Student: The target is ferredoxin from the Terrabacteria group: MGDDRQSSTGRFRLWIDDACITACQCVLIDPELFGFDDDGVTVVLVDEVPGDKLPSASAAVDNCPIGAIHLDPTPHV

The starting antibody Fv, numbered sequentially along each chain, is: VH: QVQLVQSGAEVKKPGSSVKVSCKASGGSFNNDAIIWVRQAPGQGLEWMGRIIVIPGDTNYAQKFQGRVTITADKSTTTAYMELSSLRSEDTAVYYCARIGLTREEAGLDDWGQGTLVTVSS VL: DIQMTQSPSTLSASVGDRVTITCRASQSIYDLLAWYQQKPGKAPKLLIYKASDLRSGVPSRFSGSGSGTEFTLTISSLQPDDFATYYCQQYFSDRDTFGQGTKLEIK

Predicted structure:
């Protein structure tokens, strides 16, 4: 989590790798970023993380005990 | 509007178990987390645990691990909390609450009316 | 488990006062803090989530702020309906915890 993270500091992609069996707490952390598919598997709901959601995304990364949730700067410019 | 109706008050002896029900109506239930919170007379709120209805994932407070079981029955839209090996310190009002897990429901919660469980010899 | 410590435990105030209640977490919980109001004999009522987001229907005199380990609930102009007990709650971890509560009493 950093200093005052402005919505214009950069673009970030949120994703869940295949090591994740379930990331159920992340849906409780932010149901606008995370949800469940029809089989009950956790999925990311956004293509790009809104700037005001970066703290929630970072919290989800930090909360995951197996490190299966990732928040990366987008590689395109 | 989601409504949660809990089972009625109970008087229990030490060493026994209690199972409190929490019937949900007016919502999807399957897209919910159900939490259980208790409050002893004159005391603060104490989080006991929660279930995420689908996929059925549970977590319990350390204090209750091994004594509490939380379940959900999707066909009756009812969650249950069972607390075993009751002691006088378990006398409290037990609440269930619903947290919707869809995008449209962020920041919404609904609470049951509370169930008084009294543990006395 | 993450310890949540509220201060003060009891607060006496008059209608129209500005009141502030604080909550401290034993470790960073980011902004994943909720504030609840509870009146005697009633279930708690959610006021604020994500530290500062007002639940729909909550009067705008309520506000929340903070991140990391330090959080505040402010009532800008106290109304008679606001005398209650207030709890903070973290939901960052898989095992939620409440603060011990702050009872707001009429002076």
């Amino acid at each position: 989590m950093g200093d005052d993270r402005q919505s214009s500091t950069g673009r970030f992609r949120l994703w869940i790798d295949d090591a994740c069996i379930t990331a159920c707490q992340c849906v409780l952390i932010d149901p606008e970023l995370f949800g469940f598919d029809d089989d009950g598997v956790t999925v990311v709901l956004v293509d790009e993380v809104p700037g005001d959601k970066l703290p929630s995304a970072s919290a989800a990364v930090d909360n995951c005990p197996i490190g299966a949730i990732h928040l990366d700067p987008t590689p395109h410019v | 509007q989601v409504q949660l109706v809990q089972s009625g008050a109970e008087v229990k002896k030490p060493g026994s178990s209690v199972k409190v029900s929490c019937k949900a109506s007016g919502g999807s239930f399957n897209n919910d987390a159900i939490i259980w919170v208790r409050q002893a007379p004159g005391q603060g709120l104490e989080w006991m645990g929660r279930i995420i209805v689908i996929p059925g994932d549970t977590n319990y407070a350390q204090k209750f691990q091994g004594r509490v079981t939380i379940t959900a029955d999707k066909s009756t839209t009812t969650a249950y909390m069972e607390l075993s090996s009751l002691r006088s310190e378990d006398t409290a009002v037990y609440y269930c609450a619903r947290i919707g897990l869809t995008r449209e429901e962020a920041g919404l919660d609904d609470w049951g009316q509370g169930t008084l469980v009294t543990v006395s010899s | 488990d993450i310890q949540m410590t509220q201060s003060p435990s009891t607060l006496s105030a008059s209608v129209g006062d500005r009141v502030t209640i604080t909550c401290r977490a034993s470790q960073s919980i980011y902004d994943l803090l909720a504030w609840y109001q509870q009146k005697p004999g009633k279930a708690p009522k959610l006021l604020i989530y994500k530290a500062s987001d007002l639940r729909s229907g909550v009067p705008s005199r309520f506000s929340g702020s903070g991140s990391g380990t330090e959080f505040t609930l402010t009532i800008s102009s106290l109304q008679p309906d606001d005398f209650a007990t207030y709890y903070c709650q973290q939901y960052f971890s898989d095992r939620d915890t409440f603060g011990q509560g702050t009872k707001l009493e009429i002076k």

Tutor: Every structure and outcome here reflects a model's prediction of the interface rather than a laboratory measurement.

Student: What does heavy-chain R50M+L101I do?

Tutor: The modelled interaction gets weaker. Methionine still touches target L28 but cannot reproduce arginine's hydrogen bond to target Q25. Isoleucine keeps leucine's contacts with target V27 and L28 and adds F36, while heavy-chain P55 leaves target C24. Neither mutation can be blamed individually.

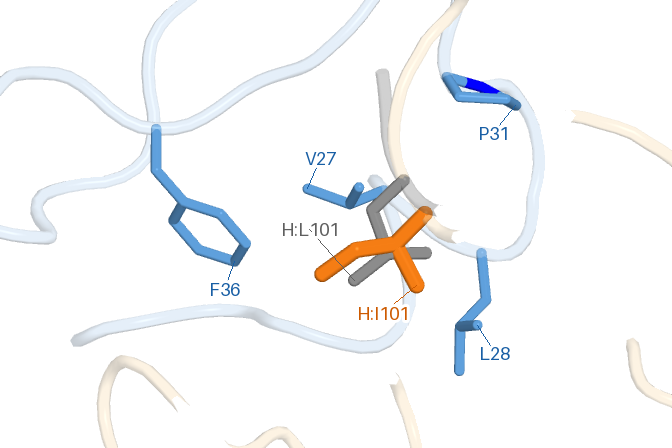
Heavy-chain L101I is shown near target V27, L28, P31 and F36, with the old side chain gray, the new one orange and target residues blue. These views use one predicted model apiece and draw its polar contacts as dashes; only those that persist from model to model count as bonds in the text.

Student: And heavy-chain R50K+L101K with light-chain Y91F?

Tutor: That is expected to hurt. Heavy-chain K50 preserves arginine's contacts, and light-chain F91 keeps the backbone hydrogen bond to target Q25. Heavy-chain K101 retains target V27 but trades L28 for F36, so its charge may sit poorly on this hydrophobic patch.

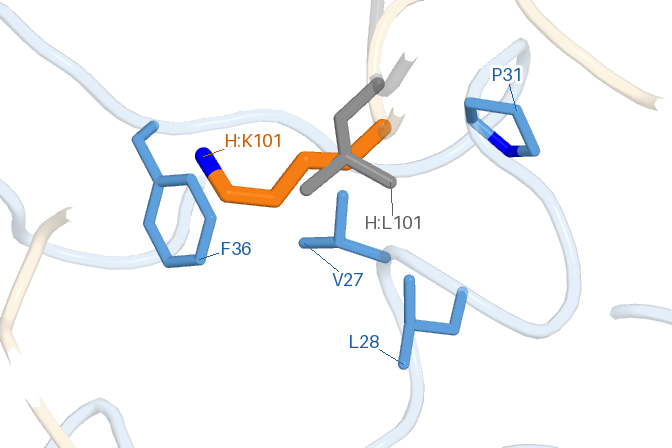
Heavy-chain L101K is shown with target V27, L28, P31 and F36.

Student: How about light-chain Y30K+F92L+S93F?

Tutor: This mutant is expected to reduce affinity sharply. Originally, light-chain Y30 and F92 together cover target S58, A59, D62 and N63, with the tyrosine hydrogen-bonding to D62, while light-chain S93 bonds through its backbone to target Q25. The mutant cannot be placed reliably, so I can only infer that removing two rings from this helix is costly.

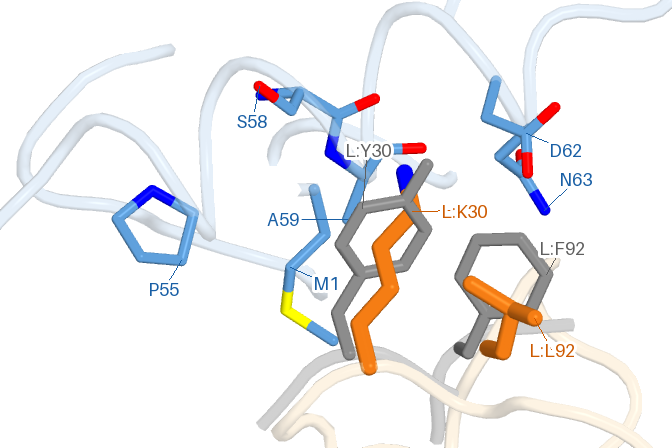
Light-chain F92L+Y30K is overlaid on the earlier pose beside target M1, P55, S58, A59, D62 and N63.

Student: What about heavy-chain I54Y with light-chain Y30L+F92N?

Tutor: The modelled interaction gets much weaker, and the new contacts are uncertain. Heavy-chain I54 only grazes target F36 and G40 beforehand. Losing the same two light-chain rings again suggests that they matter, though the bulky new tyrosine could contribute.

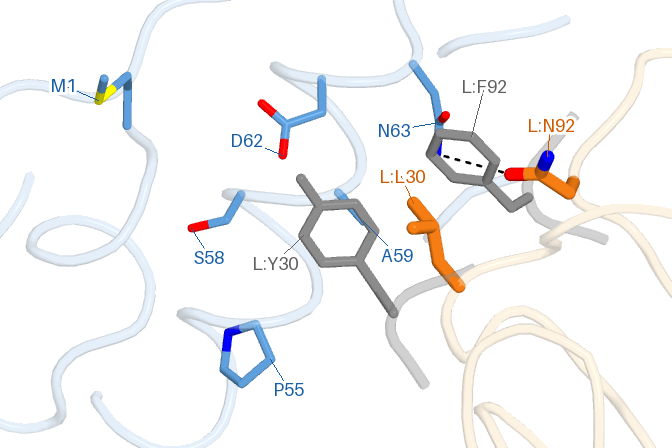
Light-chain Y30L+F92N appears with target M1, P55, S58, A59, D62 and N63.

Student: What happens with light-chain K50R alone?

Tutor: Predicted affinity hardly moves. Lysine forms a salt bridge with target D30 and a hydrogen bond with target S56; arginine bridges to target D52 instead. Both sit near the positive target K53. It looks like an even trade, and lysine stays.

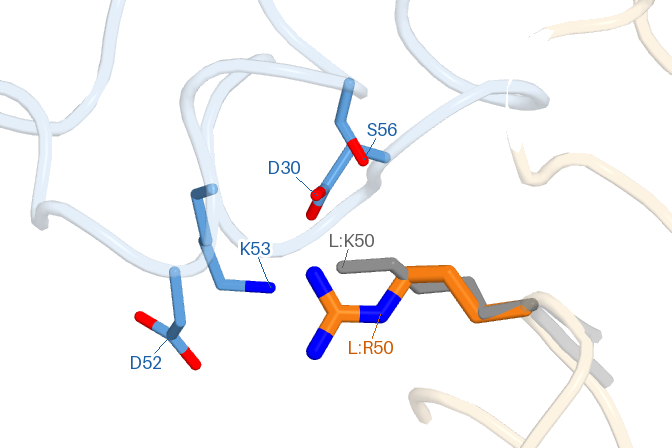
Light-chain K50R is drawn with target D30, D52, K53 and S56.

Student: And heavy-chain D57E?

Tutor: It is expected to make little difference. Both acids rest against target C24, and the extra length finds no new partner. The starting design remains the current lead.

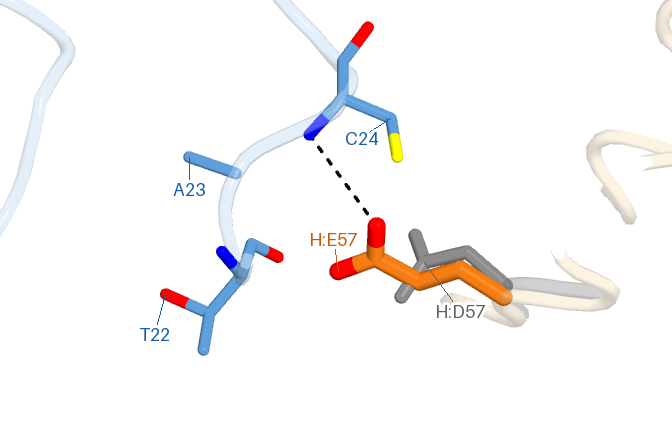
Heavy-chain D57E appears beside target T22, A23 and C24.

Student: What does heavy-chain I52F do?

Tutor: It is expected to enhance affinity, and this mutant becomes the current lead. Phenylalanine meets target C24, L28 and F36 just as isoleucine does, but its broad ring probably fills that hydrophobic surface better. Heavy-chain D57 also gains a hydrogen bond to target T22 and heavy-chain L101 reaches target F36, although light-chain D94 slips from target Q25.

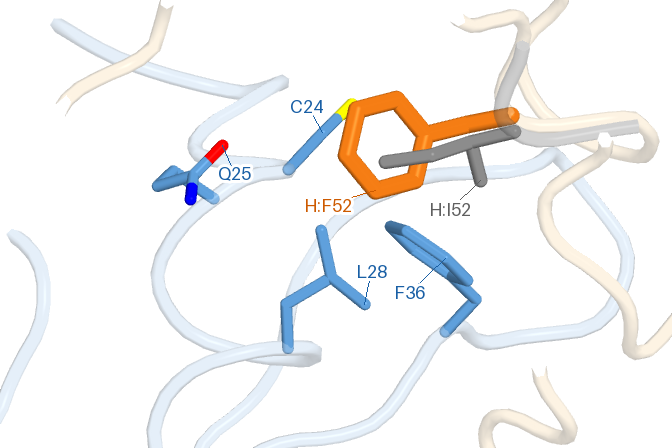
Heavy-chain I52F is shown with target C24, Q25, L28 and F36.

Student: From there, what about heavy-chain P55Y+R103Q with light-chain D94W?

Tutor: The modelled interaction weakens. Heavy-chain P55 lies against target C24, F36 and G40; tyrosine instead touches target T22 and C24 and hydrogen-bonds to the G40 backbone. Glutamine keeps target E32 and adds L45, and tryptophan reaches target P65 where aspartate makes only faint contacts. However, heavy-chain F52 loses target F36, and heavy-chain D57 loses target T22 and C24. Those losses may outweigh the gains.

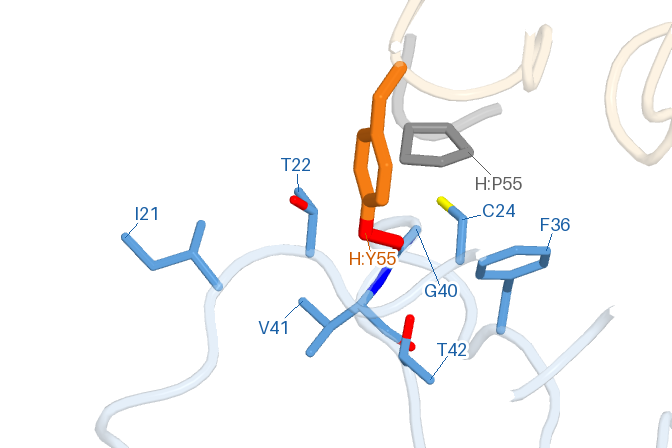
Heavy-chain P55Y is drawn among target I21, T22, C24, F36, G40, V41 and T42.

Student: And heavy-chain P55G with light-chain L32D+Y91P?

Tutor: Together they are expected to hurt. Glycine gives up proline's packing, and heavy-chain F52 again loses target F36. Light-chain D32 only skims target I29, which leucine sits against, while light-chain P91 keeps the backbone bond to target Q25. New backbone hydrogen bonds appear elsewhere, but the salt bridge from light-chain K50 to target D30 disappears.

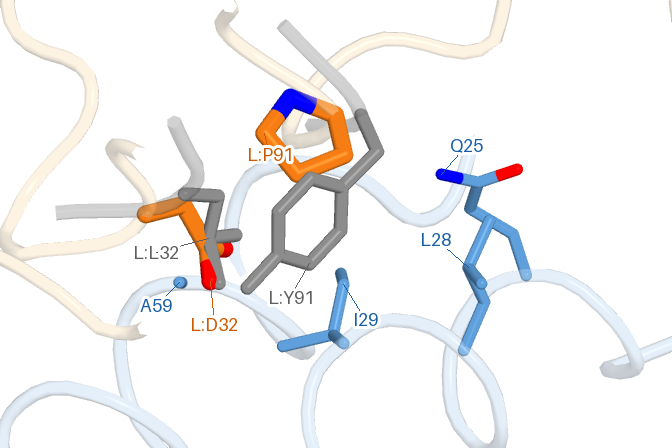
Light-chain Y91P+L32D appears with target Q25, L28, I29 and A59.

Student: How does heavy-chain F52L+L101F with light-chain L32F fare?

Tutor: The modelled interaction becomes far weaker, with no dependable structure to explain why. In the current lead, the two heavy-chain positions share target L28 and F36, and light-chain L32 touches target I29. All three replacements are hydrophobic, so shape may be the problem.

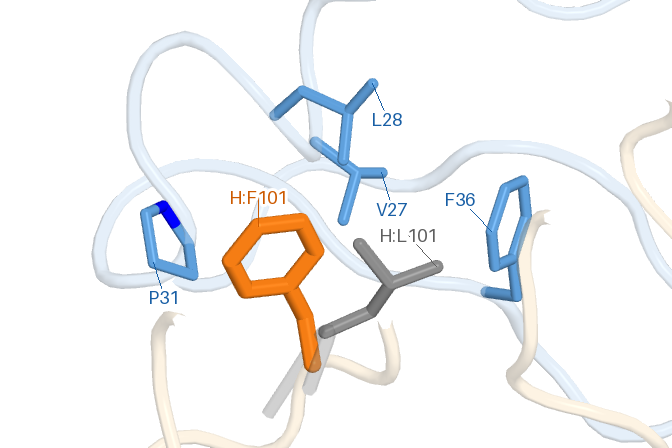
Heavy-chain L101F is shown with target V27, L28, P31 and F36.

Student: What about heavy-chain R103F with light-chain L32D?

Tutor: That pair is expected to reduce affinity. The positions keep their respective contacts with target E32 and I29, and light-chain Y91 gains target L28 and I29. Yet light-chain K50 loses its bridge to target D30, as in the other L32D mutant. Perhaps the added acid competes for that lysine or is repelled by the acidic target.

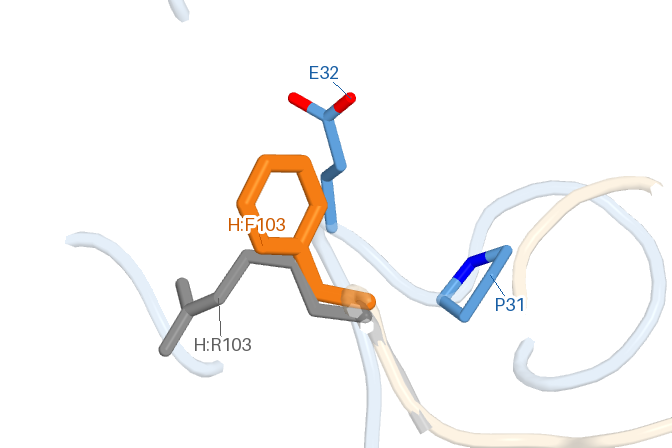
Heavy-chain R103F appears beside target P31 and E32.

Student: And heavy-chain N31R+R50N+R103P?

Tutor: The modelled interaction gets stronger, and all three mutations enter the current lead. Heavy-chain N31 has no stable partner, whereas the long, positive arginine forms a salt bridge with target D38 and a hydrogen bond to the target D37 backbone. Proline keeps target E32 and adds L45, and heavy-chain I54 gains target D38. Meanwhile, heavy-chain N50 gives up target Q25 and L28, and heavy-chain D57 loses its bond to target T22. The new salt bridge plausibly drives the gain, but no mutant isolates it.

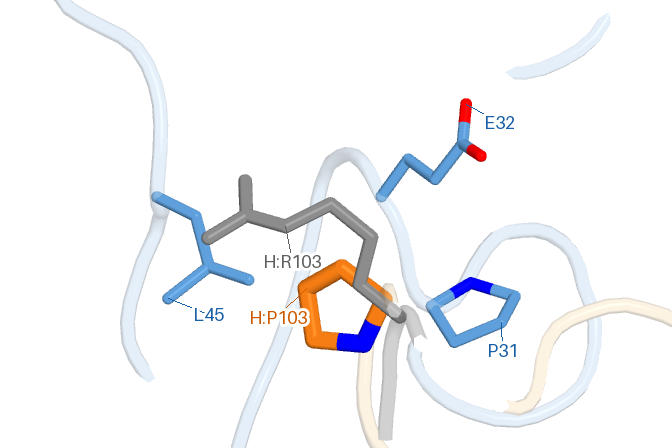
Heavy-chain R103P is drawn with target P31, E32 and L45.

Student: What does the reversal, heavy-chain F52I, do now?

Tutor: It is expected to hurt, so phenylalanine stays. Isoleucine holds only target F36, losing C24 and L28, and heavy-chain R31 and I54 also shed contacts. Single mutations in both directions now favor the ring.

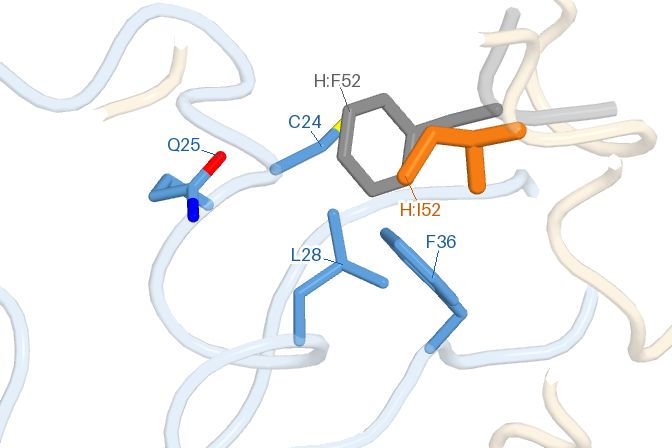
Heavy-chain F52I appears with target C24, Q25, L28 and F36.

Student: And heavy-chain D57E in this background?

Tutor: The modelled interaction is about the same. Either acid touches target T22 and C24, so the longer chain again seems to add nothing. Aspartate is kept.

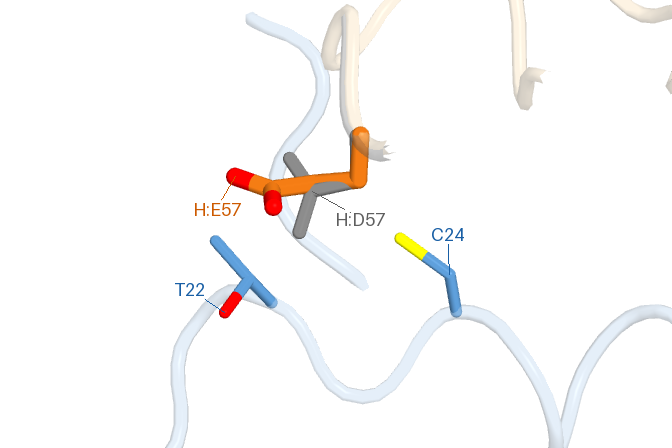
Heavy-chain D57E is shown beside target T22 and C24.

Student: What about heavy-chain I54L with light-chain L32S?

Tutor: This is expected to help, and both mutations are kept. Each position actually touches less: leucine retains target G40 but drops F36 and D38, and serine only brushes target I29 and A59. Elsewhere, light-chain D31 gains target P55, light-chain Y91 gains target L28, and heavy-chain R31 moves its hydrogen bond from the backbone of target D37 to that of F36. The neighbors may settle better, but the contacts give no clear explanation.

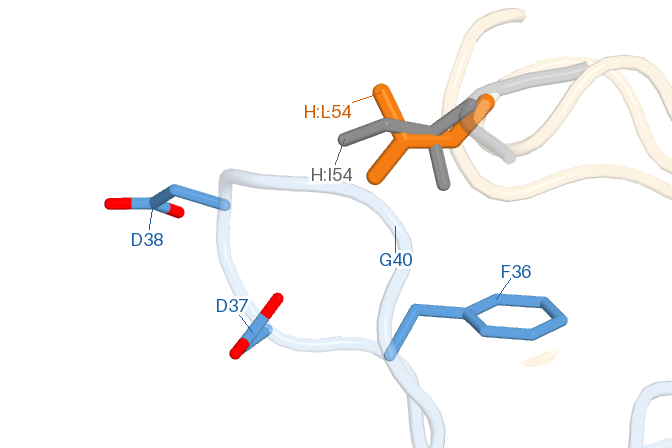
Heavy-chain I54L is drawn with target F36, D37, D38 and G40.

Student: Which design comes out best overall?

Tutor: The one carrying heavy-chain N31R+R50N+I52F+I54L+R103P and light-chain L32S. Its modelled interaction is far stronger than the starting design's, and its interface is confidently predicted. Its sequence is: VH: QVQLVQSGAEVKKPGSSVKVSCKASGGSFNRDAIIWVRQAPGQGLEWMGNIFVLPGDTNYAQKFQGRVTITADKSTTTAYMELSSLRSEDTAVYYCARIGLTPEEAGLDDWGQGTLVTVSS VL: DIQMTQSPSTLSASVGDRVTITCRASQSIYDSLAWYQQKPGKAPKLLIYKASDLRSGVPSRFSGSGSGTEFTLTISSLQPDDFATYYCQQYFSDRDTFGQGTKLEIK

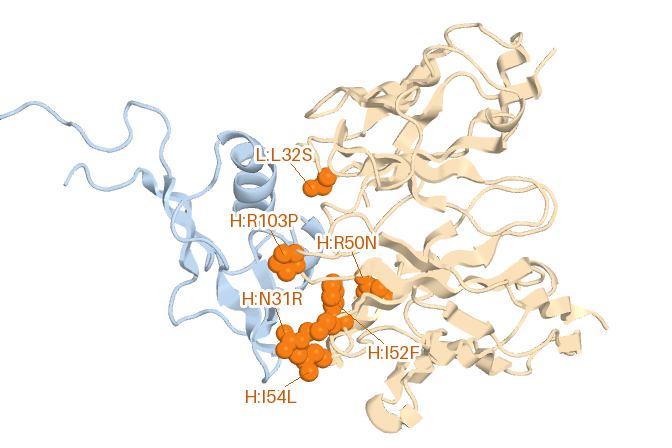
The final complex shows the target in pale blue and the binder in pale orange, with side chains that differ from the start as orange spheres.

Student: So what does this target want from a binder?

Tutor: The predictions favor well-fitted hydrophobic cover over target C24, V27, L28 and F36. The aromatic heavy-chain F52 has the clearest support, and heavy-chain P55 and L101 complete the patch. On the target helix spanning S58 to N63, they favor keeping the rings of light-chain Y30 and F92, while light-chain Y91 and S93 hold target Q25 through their backbones.

Around these, they favor positive side chains facing acids: heavy-chain R31 at target D38, and lysine or arginine at light-chain 50 near target D30 or D52. Heavy-chain 57 takes either acid. Heavy-chain R31, N50, L54 and P103 and light-chain S32 are supported only in combinations.

The predictions discourage shrinking heavy-chain F52. Less certainly, since these mutations come in groups, they also discourage removing both light-chain rings, replacing heavy-chain P55 or L101, and putting aspartate at light-chain 32.